Designing an antibody against a Nitrobacteraceae cold-shock domain protein

The target is a cold-shock domain (CSD) protein from Nitrobacteraceae, or possibly one domain of it. Its site combines aromatic and basic residues, mostly on strands, with two acidic loops.

Target sequence: MYTGTLVKYLDKRGFGFIAIGAGTDDDRAFFVHISELQKAGVDIPRVGEEFLFDVAEREDGKTRAINLRAL

Starting antibody Fv: VH: EVQLQQSGPELVQPGASVKISCKTSGYTFTNFMVHWVKQSHGKSLEWIGGIMPKNGRTSYKQSFKDKATLTVDKSSSTAYMELNSLTSEDSAVYYCATLPLRYWGQGTLVTVSA VL: DILLTQSPAILSVSPGERVSFSCRASQSVDVDLHWFQQRINGSPRLLIEYVDLLKSGIPSRFSGSGSGTDFTLTINSVESEDIADYYCQQDESLPWTFGSGTKLEIK

The two are predicted to dock like this:
């Protein structure tokens, strides 16, 4: 379980990126689909919003944020 | 701190095999693929493939399917790449990386003698 | 396979100059384009994810732009520590591919 901030959102594309560890050596950005944001009760994503989330990995090893909860 | 520590340099004869290790720490090894990348002298980086430690599932670039074999040892949080039937074209530095290419090992030089 | 073409092969500039590195993809990689720095005898170091997301610890003089097939890495005031090879990398589709690289030299 991670805490991160939405740092980029492509409104017409329906996805964005949540970053953790800003200001540290461990900062990482994770893809997030609008469907995960909507499940967390966020209909209009805004950069700067914070979430609790899990990380899932695709078959090719790319990572994405899932199971979001708004903070 | 995430660390990937690779085994030392290898000098091998043509036709032989070599097995490179990548010992990981600082993250949950079973949850993220370990990727392998080749860099020939003076050339760009080439993705070889990756392995998911949780279930051993692999993905390879087509040109490496018959050259490289990726394995893991979950008990030691270590990934391995075996290169078979070595030729001079396999002489390179080989890297392991994870999340997916955020953290890198220090590289393992493989030199195939003439 | 998606070919990433970097140009020029070598950039030779004076300290303090602005420099731009070009990466062109043979087909769209959307926003799945990342930039790496590799100093002599070093491992690749991730600088920028997803076109323009600067990693923590990377100086603010680095920036990225582009979309689709045309991407640019920019250093707005080059410093001697920036001497390195620079690579773009895509993970939009397998196999993942790297650009041919651009060597940055300081005059």
């Amino acid at each position: 379980m991670y805490t991160g901030t939405l740092v980029k959102y492509l409104d017409k594309r329906g996805f964005g990126f949540i970053a953790i560890g800003a200001g540290t050596d461990d900062d990482r950005a994770f893809f997030v689909h609008i469907s995960e944001l909507q499940k967390a009760g966020v209909d209009i994503p805004r950069v700067g919003e914070e979430f609790l989330f899990d990380v899932a990995e695709r078959e090719d090893g790319k990572t994405r944020a899932i199971n979001l909860r708004a903070l | 701190e995430v660390q990937l520590q690779q085994s030392g340099p290898e000098l091998v004869q043509p036709g032989a095999s070599v097995k490179i290790s990548c010992k990981t720490s600082g993250y949950t090894f079973t949850n993220f693929m370990v990727h392998w990348v080749k860099q020939s002298h003076g050339k760009s980086l080439e993705w070889i493939g990756g392995i998911m430690p949780k279930n051993g599932r692999t993905s390879y670039k087509q040109s490496f399917k018959d050259k490289a074999t990726l394995t893991v040892d979950k008990s030691s949080s270590t990934a391995y790449m075996e290169l078979n039937s070595l030729t001079s074209e396999d002489s390179a530095v080989y890297y392991c990386a994870t999340l997916p290419l955020r953290y890198w090992g220090q590289g393992t030089l493989v030199t195939v003698s003439a | 396979d998606i070919l990433l073409t970097q140009s020029p092969a070598i950039l030779s500039v004076s300290p303090g100059e602005r420099v731009s590195f070009s990466c062109r993809a043979s087909q769209s990689v959307d926003v799945d384009l990342h930039w790496f720095q590799q100093r002599i005898n070093g491992s690749p170091r991730l600088l920028i994810e997803y076109v323009d997301l600067l990693k923590s610890g990377i100086p603010s003089r680095f920036s990225g732009s582009g979309s689709g097939t045309d991407f640019t890495l920019t250093i707005n005031s080059v410093e001697s520590e920036d001497i390195a090879d620079y690579y773009c990398q895509q993970d939009e589709s397998l196999p993942w591919t790297f650009g041919s690289g651009t060597k940055l030299e300081i005059k």

HC and LC mark the antibody's heavy and light chains, each numbered sequentially. All structures and binding effects here are predictions, and experiments might show otherwise. Each variant is compared with the working design, the best so far, and its substitutions carry forward only if it ranks higher.

What happens with HC arginine 102 to tyrosine, LC aspartate 30 to glutamate and LC leucine 53 to lysine? On the target, the arginine engages Asp25, Asp27 and Arg28, the aspartate pairs with Arg13, and the leucine touches Lys8 and Phe17.

Result: The variant ranks lower. No reliable pose emerges, so the cause is uncertain.

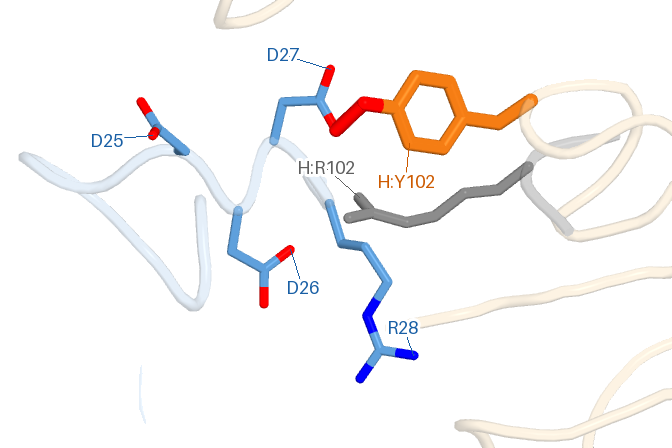
HC arginine 102 to tyrosine near target Asp25 to Arg28, with the old side chain gray, the new orange and target residues blue. Each close-up shows one of several predicted models, with close polar atoms joined by dashes; the discussion ignores those that don't recur across predictions.

What about HC phenylalanine 32 to glutamine with HC leucine 99 to lysine? The old residues rest against target Thr63 and Arg28, respectively.

Result: Predicted binding is about unchanged. In a shifted pose, the glutamine grazes Arg28 and the lysine hydrogen-bonds to the target backbone at Asp25 and Asp27, perhaps offsetting lost packing.

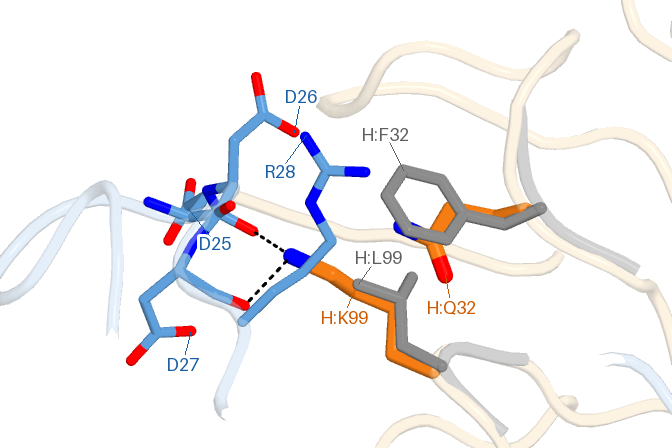
HC leucine 99 to lysine and phenylalanine 32 to glutamine near target Asp25 to Arg28, with the old binder overlaid on the new pose.

How does HC leucine 99 to lysine fare with LC leucine 94 to threonine? These leucines touch target Arg28 and Asp60, respectively.

Result: The predicted effect is positive, and both are kept. The threonine retains Asp60, while the lysine has no steady partner. New hydrogen bonds from the backbone of LC Asp91 and Glu92 to target Arg58 may explain the gain.

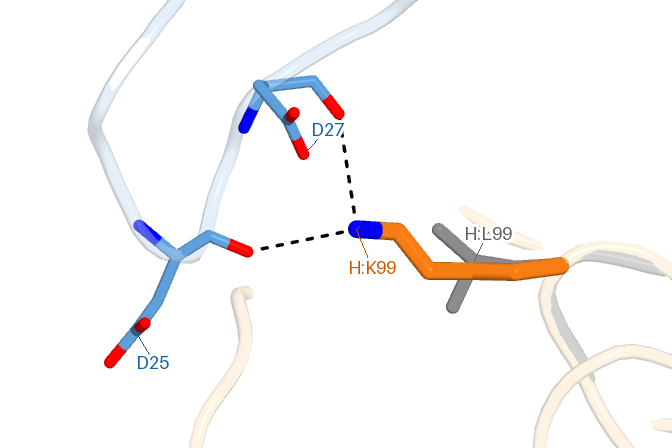
HC leucine 99 to lysine near target Asp25 and Asp27, with the old binder overlaid.

What follows from HC lysine 99 to proline and LC leucine 53 to glycine? Only the leucine has a steady contact, target Phe17.

Result: This variant is predicted to bind worse. The proline finds no partner, and the glycine only brushes target Lys8. Lost hydrophobic packing or altered loop shape could be responsible.

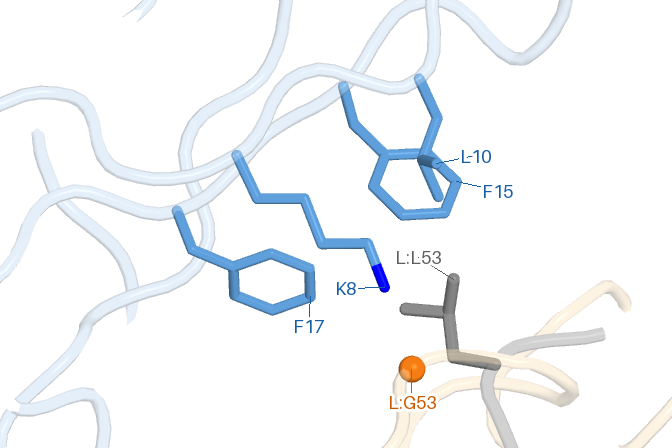
LC leucine 53 to glycine near target Lys8 and Phe17.

Does LC aspartate 52 to asparagine matter, given that the aspartate currently lacks a stable contact?

Result: It ranks about the same. The asparagine merely grazes target Leu10 and Arg13.

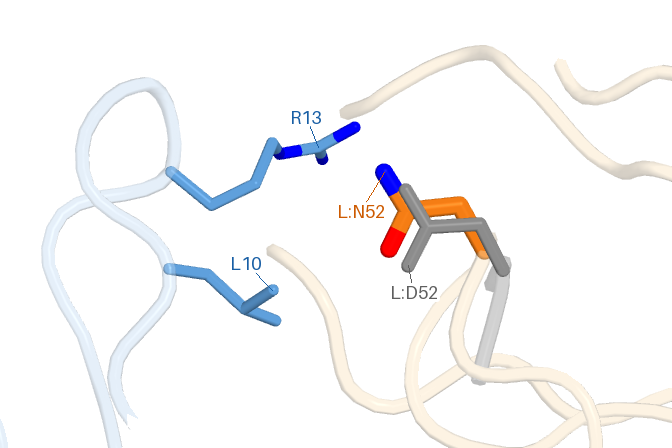
LC aspartate 52 to asparagine near target Leu10 and Arg13.

What comes of HC phenylalanine 32 to glutamine, LC valine 31 to glutamine and LC tryptophan 96 to histidine? In order, the old residues graze target Arg28, lie against Phe15 and hydrogen-bond to Asp60.

Result: This is expected to be a stronger binder and becomes the working design. LC Gln31 keeps Phe15 and adds a hydrogen bond to target Arg13, LC His96 preserves the Asp60 bond, and HC Gln32 makes only glancing contact. The added polar bonding may help, though no substitution is isolated.

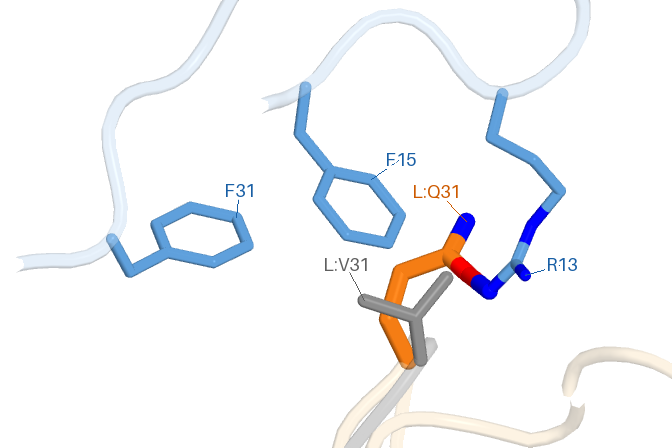
LC valine 31 to glutamine near target Arg13 and Phe15.

How do HC histidine 35 to asparagine, HC serine 59 to aspartate and LC aspartate 52 to glutamate fare? The histidine grazes target Asp60, the serine rests against it, and the aspartate now pairs with target Arg13.

Result: The predicted effect is negative. The pose shifts, both HC positions lose contact, and the glutamate pairs with target Lys8. An acid at HC 59 plausibly repels Asp60.

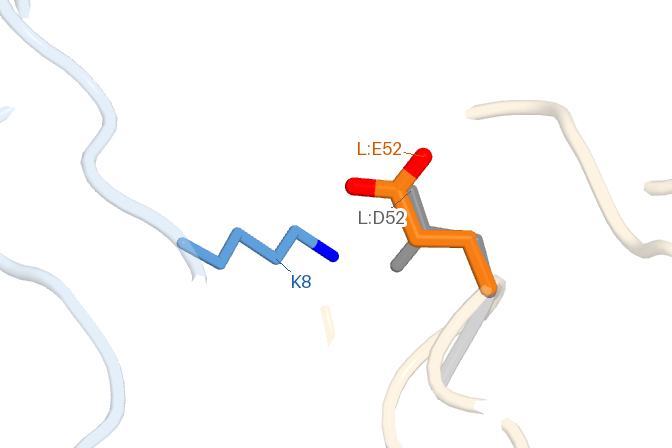
LC aspartate 52 to glutamate near target Lys8, with the old binder overlaid.

What about LC leucine 53 to valine with LC aspartate 91 to serine? The leucine touches target Lys8, Leu10 and Phe17, while the aspartate salt-bridges to Lys62 and bonds through its backbone to Arg58 and Lys62.

Result: The variant ranks far lower. The valine keeps its neighbors and adds target Phe15, but the serine retains only the Arg58 bond. Losing Lys62 may matter, though the valine could also contribute.

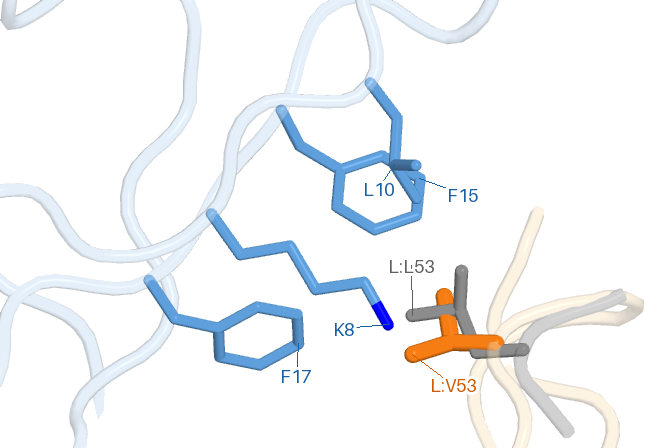
LC leucine 53 to valine near target Lys8, Leu10, Phe15 and Phe17.

What do HC serine 59 to threonine and LC serine 93 to glycine do? The first serine contacts target Asp60, and the second brushes Arg58.

Result: Predicted binding hardly moves. The threonine touches target Glu59 and Asp60, the glycine still brushes Arg58, and LC Thr94 loses its Asp60 packing, suggesting an even trade.

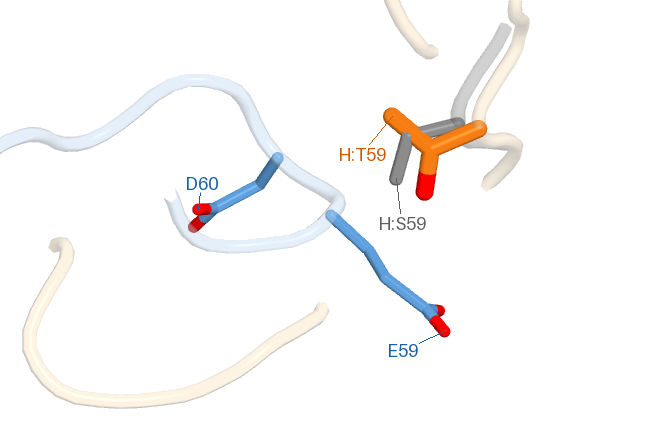
HC serine 59 to threonine near target Glu59 and Asp60.

What if LC serine 93 to glycine instead accompanies HC threonine 28 to valine and HC lysine 99 to phenylalanine? The threonine hydrogen-bonds to target Asp26, and the lysine pairs with Asp27.

Result: Together they are predicted to weaken binding. The pose shifts, the valine loses contact and the phenylalanine leans on target Arg28. Neither side chain can replace the polar bonds to the acidic loop, a likely cost.

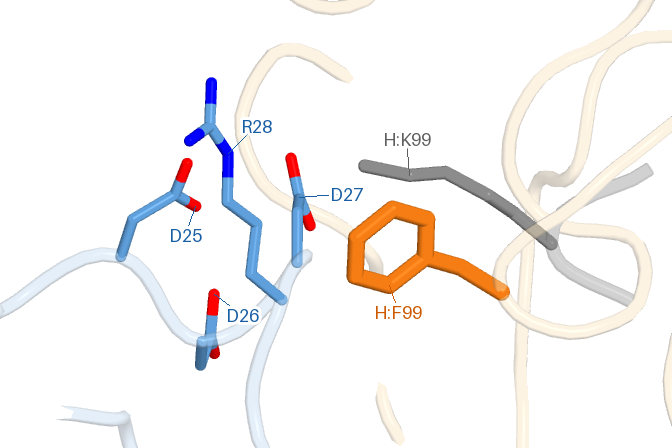
HC lysine 99 to phenylalanine near target Asp25 to Arg28.

How does LC aspartate 91 to threonine fare alone, given the aspartate's bonds to target Arg58 and Lys62?

Result: It ranks higher and is kept. The threonine scarcely reaches either residue, but the pose shifts so that HC Gln32, Lys99 and Arg102 gain bonds to target Arg28, Asp26 and Asp25, respectively. These may outweigh the losses.

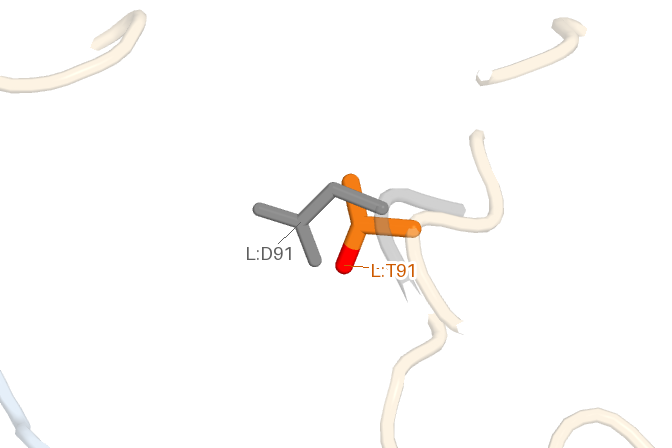
LC aspartate 91 to threonine, with the old binder overlaid.

What follows from HC proline 100 to glycine and LC glutamine 31 to valine? The proline grazes target Arg28, while the glutamine now hydrogen-bonds to Lys8 and touches Leu10, Phe15 and Phe17.

Result: This is expected to be a much weaker binder. The glycine still grazes Arg28, and the valine keeps only the aromatic contacts. Glutamine's reach and amide probably matter, although glycine may also loosen the HC loop.

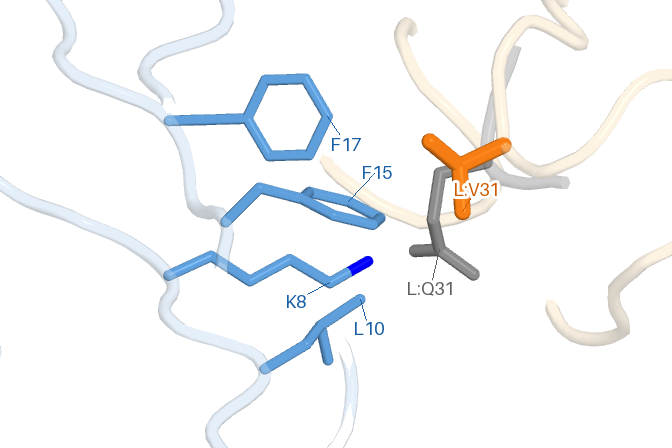
LC glutamine 31 to valine near target Lys8, Leu10, Phe15 and Phe17.

What about LC tyrosine 50 to phenylalanine with LC glutamate 92 to aspartate? The tyrosine lies against target Phe17 and Ala29, its backbone bonding to Lys8, and the glutamate pairs with Lys62.

Result: The pair is predicted to strengthen binding and carries forward. Those contacts persist, and the aspartate's backbone adds a bond to target Arg58. Phenylalanine may also better suit its nonpolar neighbors.

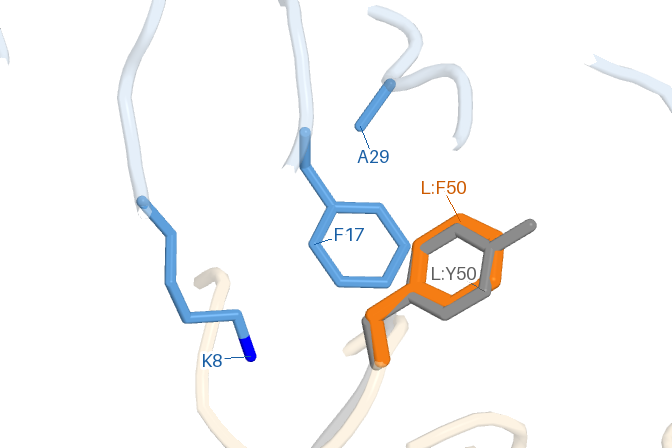
LC tyrosine 50 to phenylalanine near target Lys8, Phe17 and Ala29.

What do LC lysine 55 to alanine and LC histidine 96 to tyrosine do? The lysine salt-bridges to target Asp27, and the histidine hydrogen-bonds to Asp60.

Result: The predicted effect is strongly negative, and the binder cannot be placed reliably. A lost charge pair and crowding near Asp60 are possible causes.

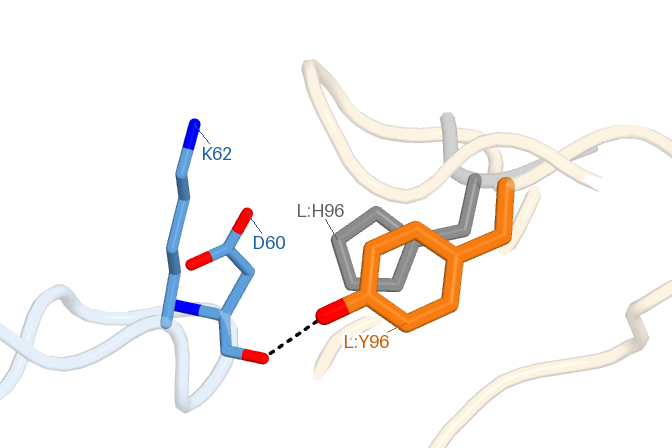
LC histidine 96 to tyrosine near target Asp60 and Lys62.

How does HC threonine 28 to asparagine fare with LC phenylalanine 50 to tyrosine? The threonine now lacks a steady partner, and the phenylalanine contacts target Lys8, Phe17 and Ala29.

Result: The variant ranks lower. Contacts at both positions are unchanged and do not explain the drop.

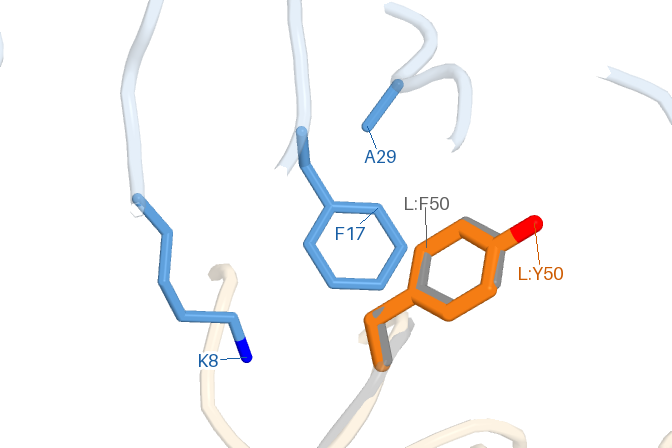
LC phenylalanine 50 to tyrosine near target Lys8, Phe17 and Ala29.

What if HC threonine 28 to asparagine instead joins LC threonine 91 to aspartate? The LC threonine only brushes target Arg58 and Lys62.

Result: This variant is predicted to bind far worse. The asparagine has no steady contact. The aspartate bonds to both target residues, but LC Asp92 loses its Lys62 salt bridge and LC Thr94 its hydrogen bond to target Asp60.

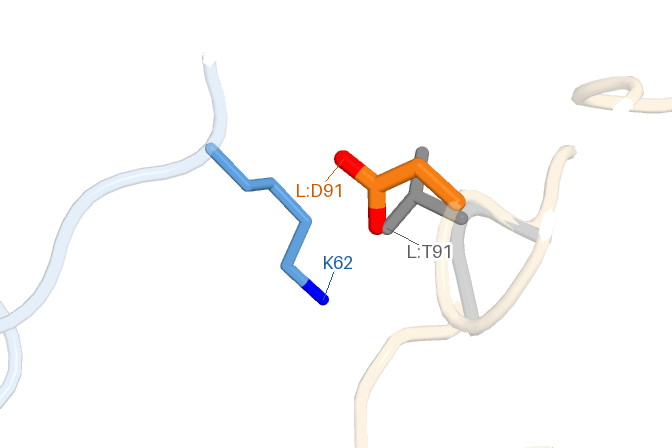
LC threonine 91 to aspartate near target Lys62, with the old binder overlaid.

And what if LC threonine 91 to aspartate comes with LC aspartate 52 to asparagine? LC Asp52 now salt-bridges to target Lys8.

Result: The variant ranks higher, and both are kept. The asparagine hydrogen-bonds to Lys8, while LC Asp91 touches target Lys62 and bonds through its backbone to Arg58. LC Asp92 and Thr94 lose the same bonds as in the previous variant, so those losses cannot explain the opposite outcomes. Removing one acid while adding another may preserve a favorable charge balance.

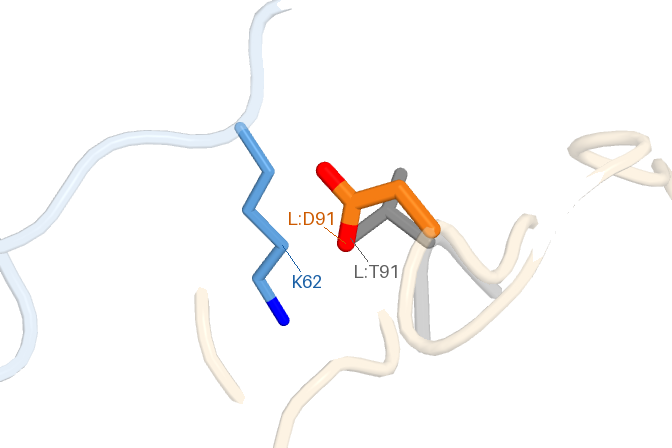
LC threonine 91 to aspartate near target Lys62.

What comes of HC glutamine 32 to methionine, HC serine 59 to asparagine and HC tyrosine 103 to glycine? In order, they hydrogen-bond to target Arg28, touch Asp60, and bond to Asp25 and Asp26.

Result: These are predicted to weaken binding greatly. The methionine only rests against Arg28, the asparagine grazes target Glu59 and Asp60, and the glycine loses contact. HC Lys99 also loses its Asp26 salt bridge, suggesting a loosened hold on that loop.

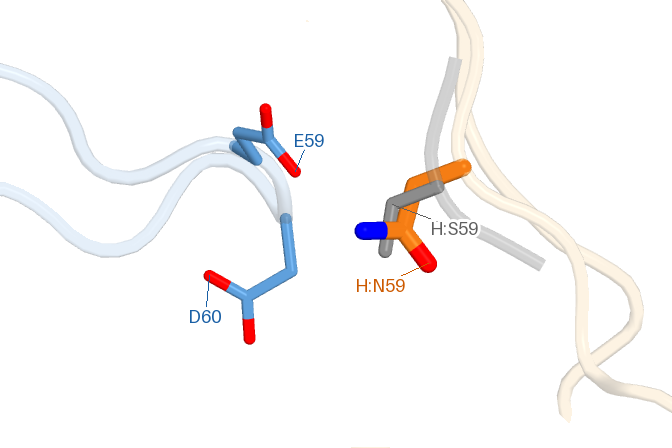
HC serine 59 to asparagine near target Glu59 and Asp60.

The best design overall carries HC Gln32 and Lys99 with LC Gln31, Phe50, Asn52, Asp92, Thr94 and His96, while LC 91 is back to its original aspartate. It ranks far higher than the start, with a confidently predicted interface.

Final design: VH: EVQLQQSGPELVQPGASVKISCKTSGYTFTNQMVHWVKQSHGKSLEWIGGIMPKNGRTSYKQSFKDKATLTVDKSSSTAYMELNSLTSEDSAVYYCATKPLRYWGQGTLVTVSA VL: DILLTQSPAILSVSPGERVSFSCRASQSVDQDLHWFQQRINGSPRLLIEFVNLLKSGIPSRFSGSGSGTDFTLTINSVESEDIADYYCQQDDSTPHTFGSGTKLEIK

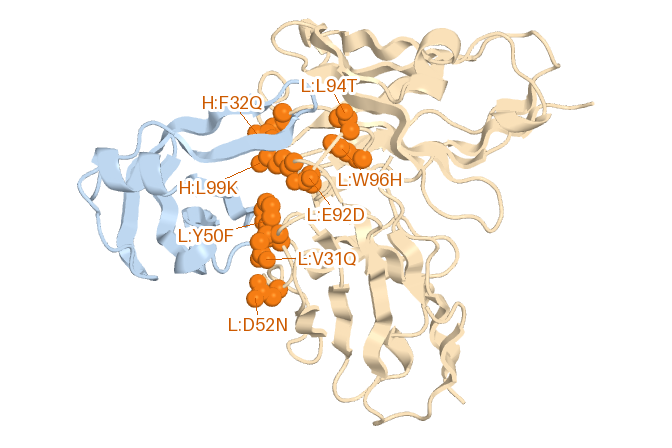
The final complex, with the target pale blue, the binder pale orange and side chains that differ from the start as orange spheres.

The predictions favor basic and hydrogen-bonding side chains facing target Asp25 to Arg28: HC Gln32, Lys99, Arg102 and Tyr103, and LC Lys55. Around target Lys8, Phe15 and Phe17, they favor nonpolar packing from LC Phe50 and Leu53 alongside the amides of LC Gln31 and Asn52. Near target Asp60, they favor modest polar residues, namely HC Ser59 and LC Thr94 and His96, while LC Asp30 and Asp32 supply acids for target Arg13 and Lys62. The preference at LC 91 depends on the accompanying substitutions.

Although most of the evidence comes from combined substitutions, the predictions argue against stripping polar partners from the target's Asp25 to Asp27 loop, shortening LC 31 or 53, and placing an acid at HC 59 or tyrosine at LC 96.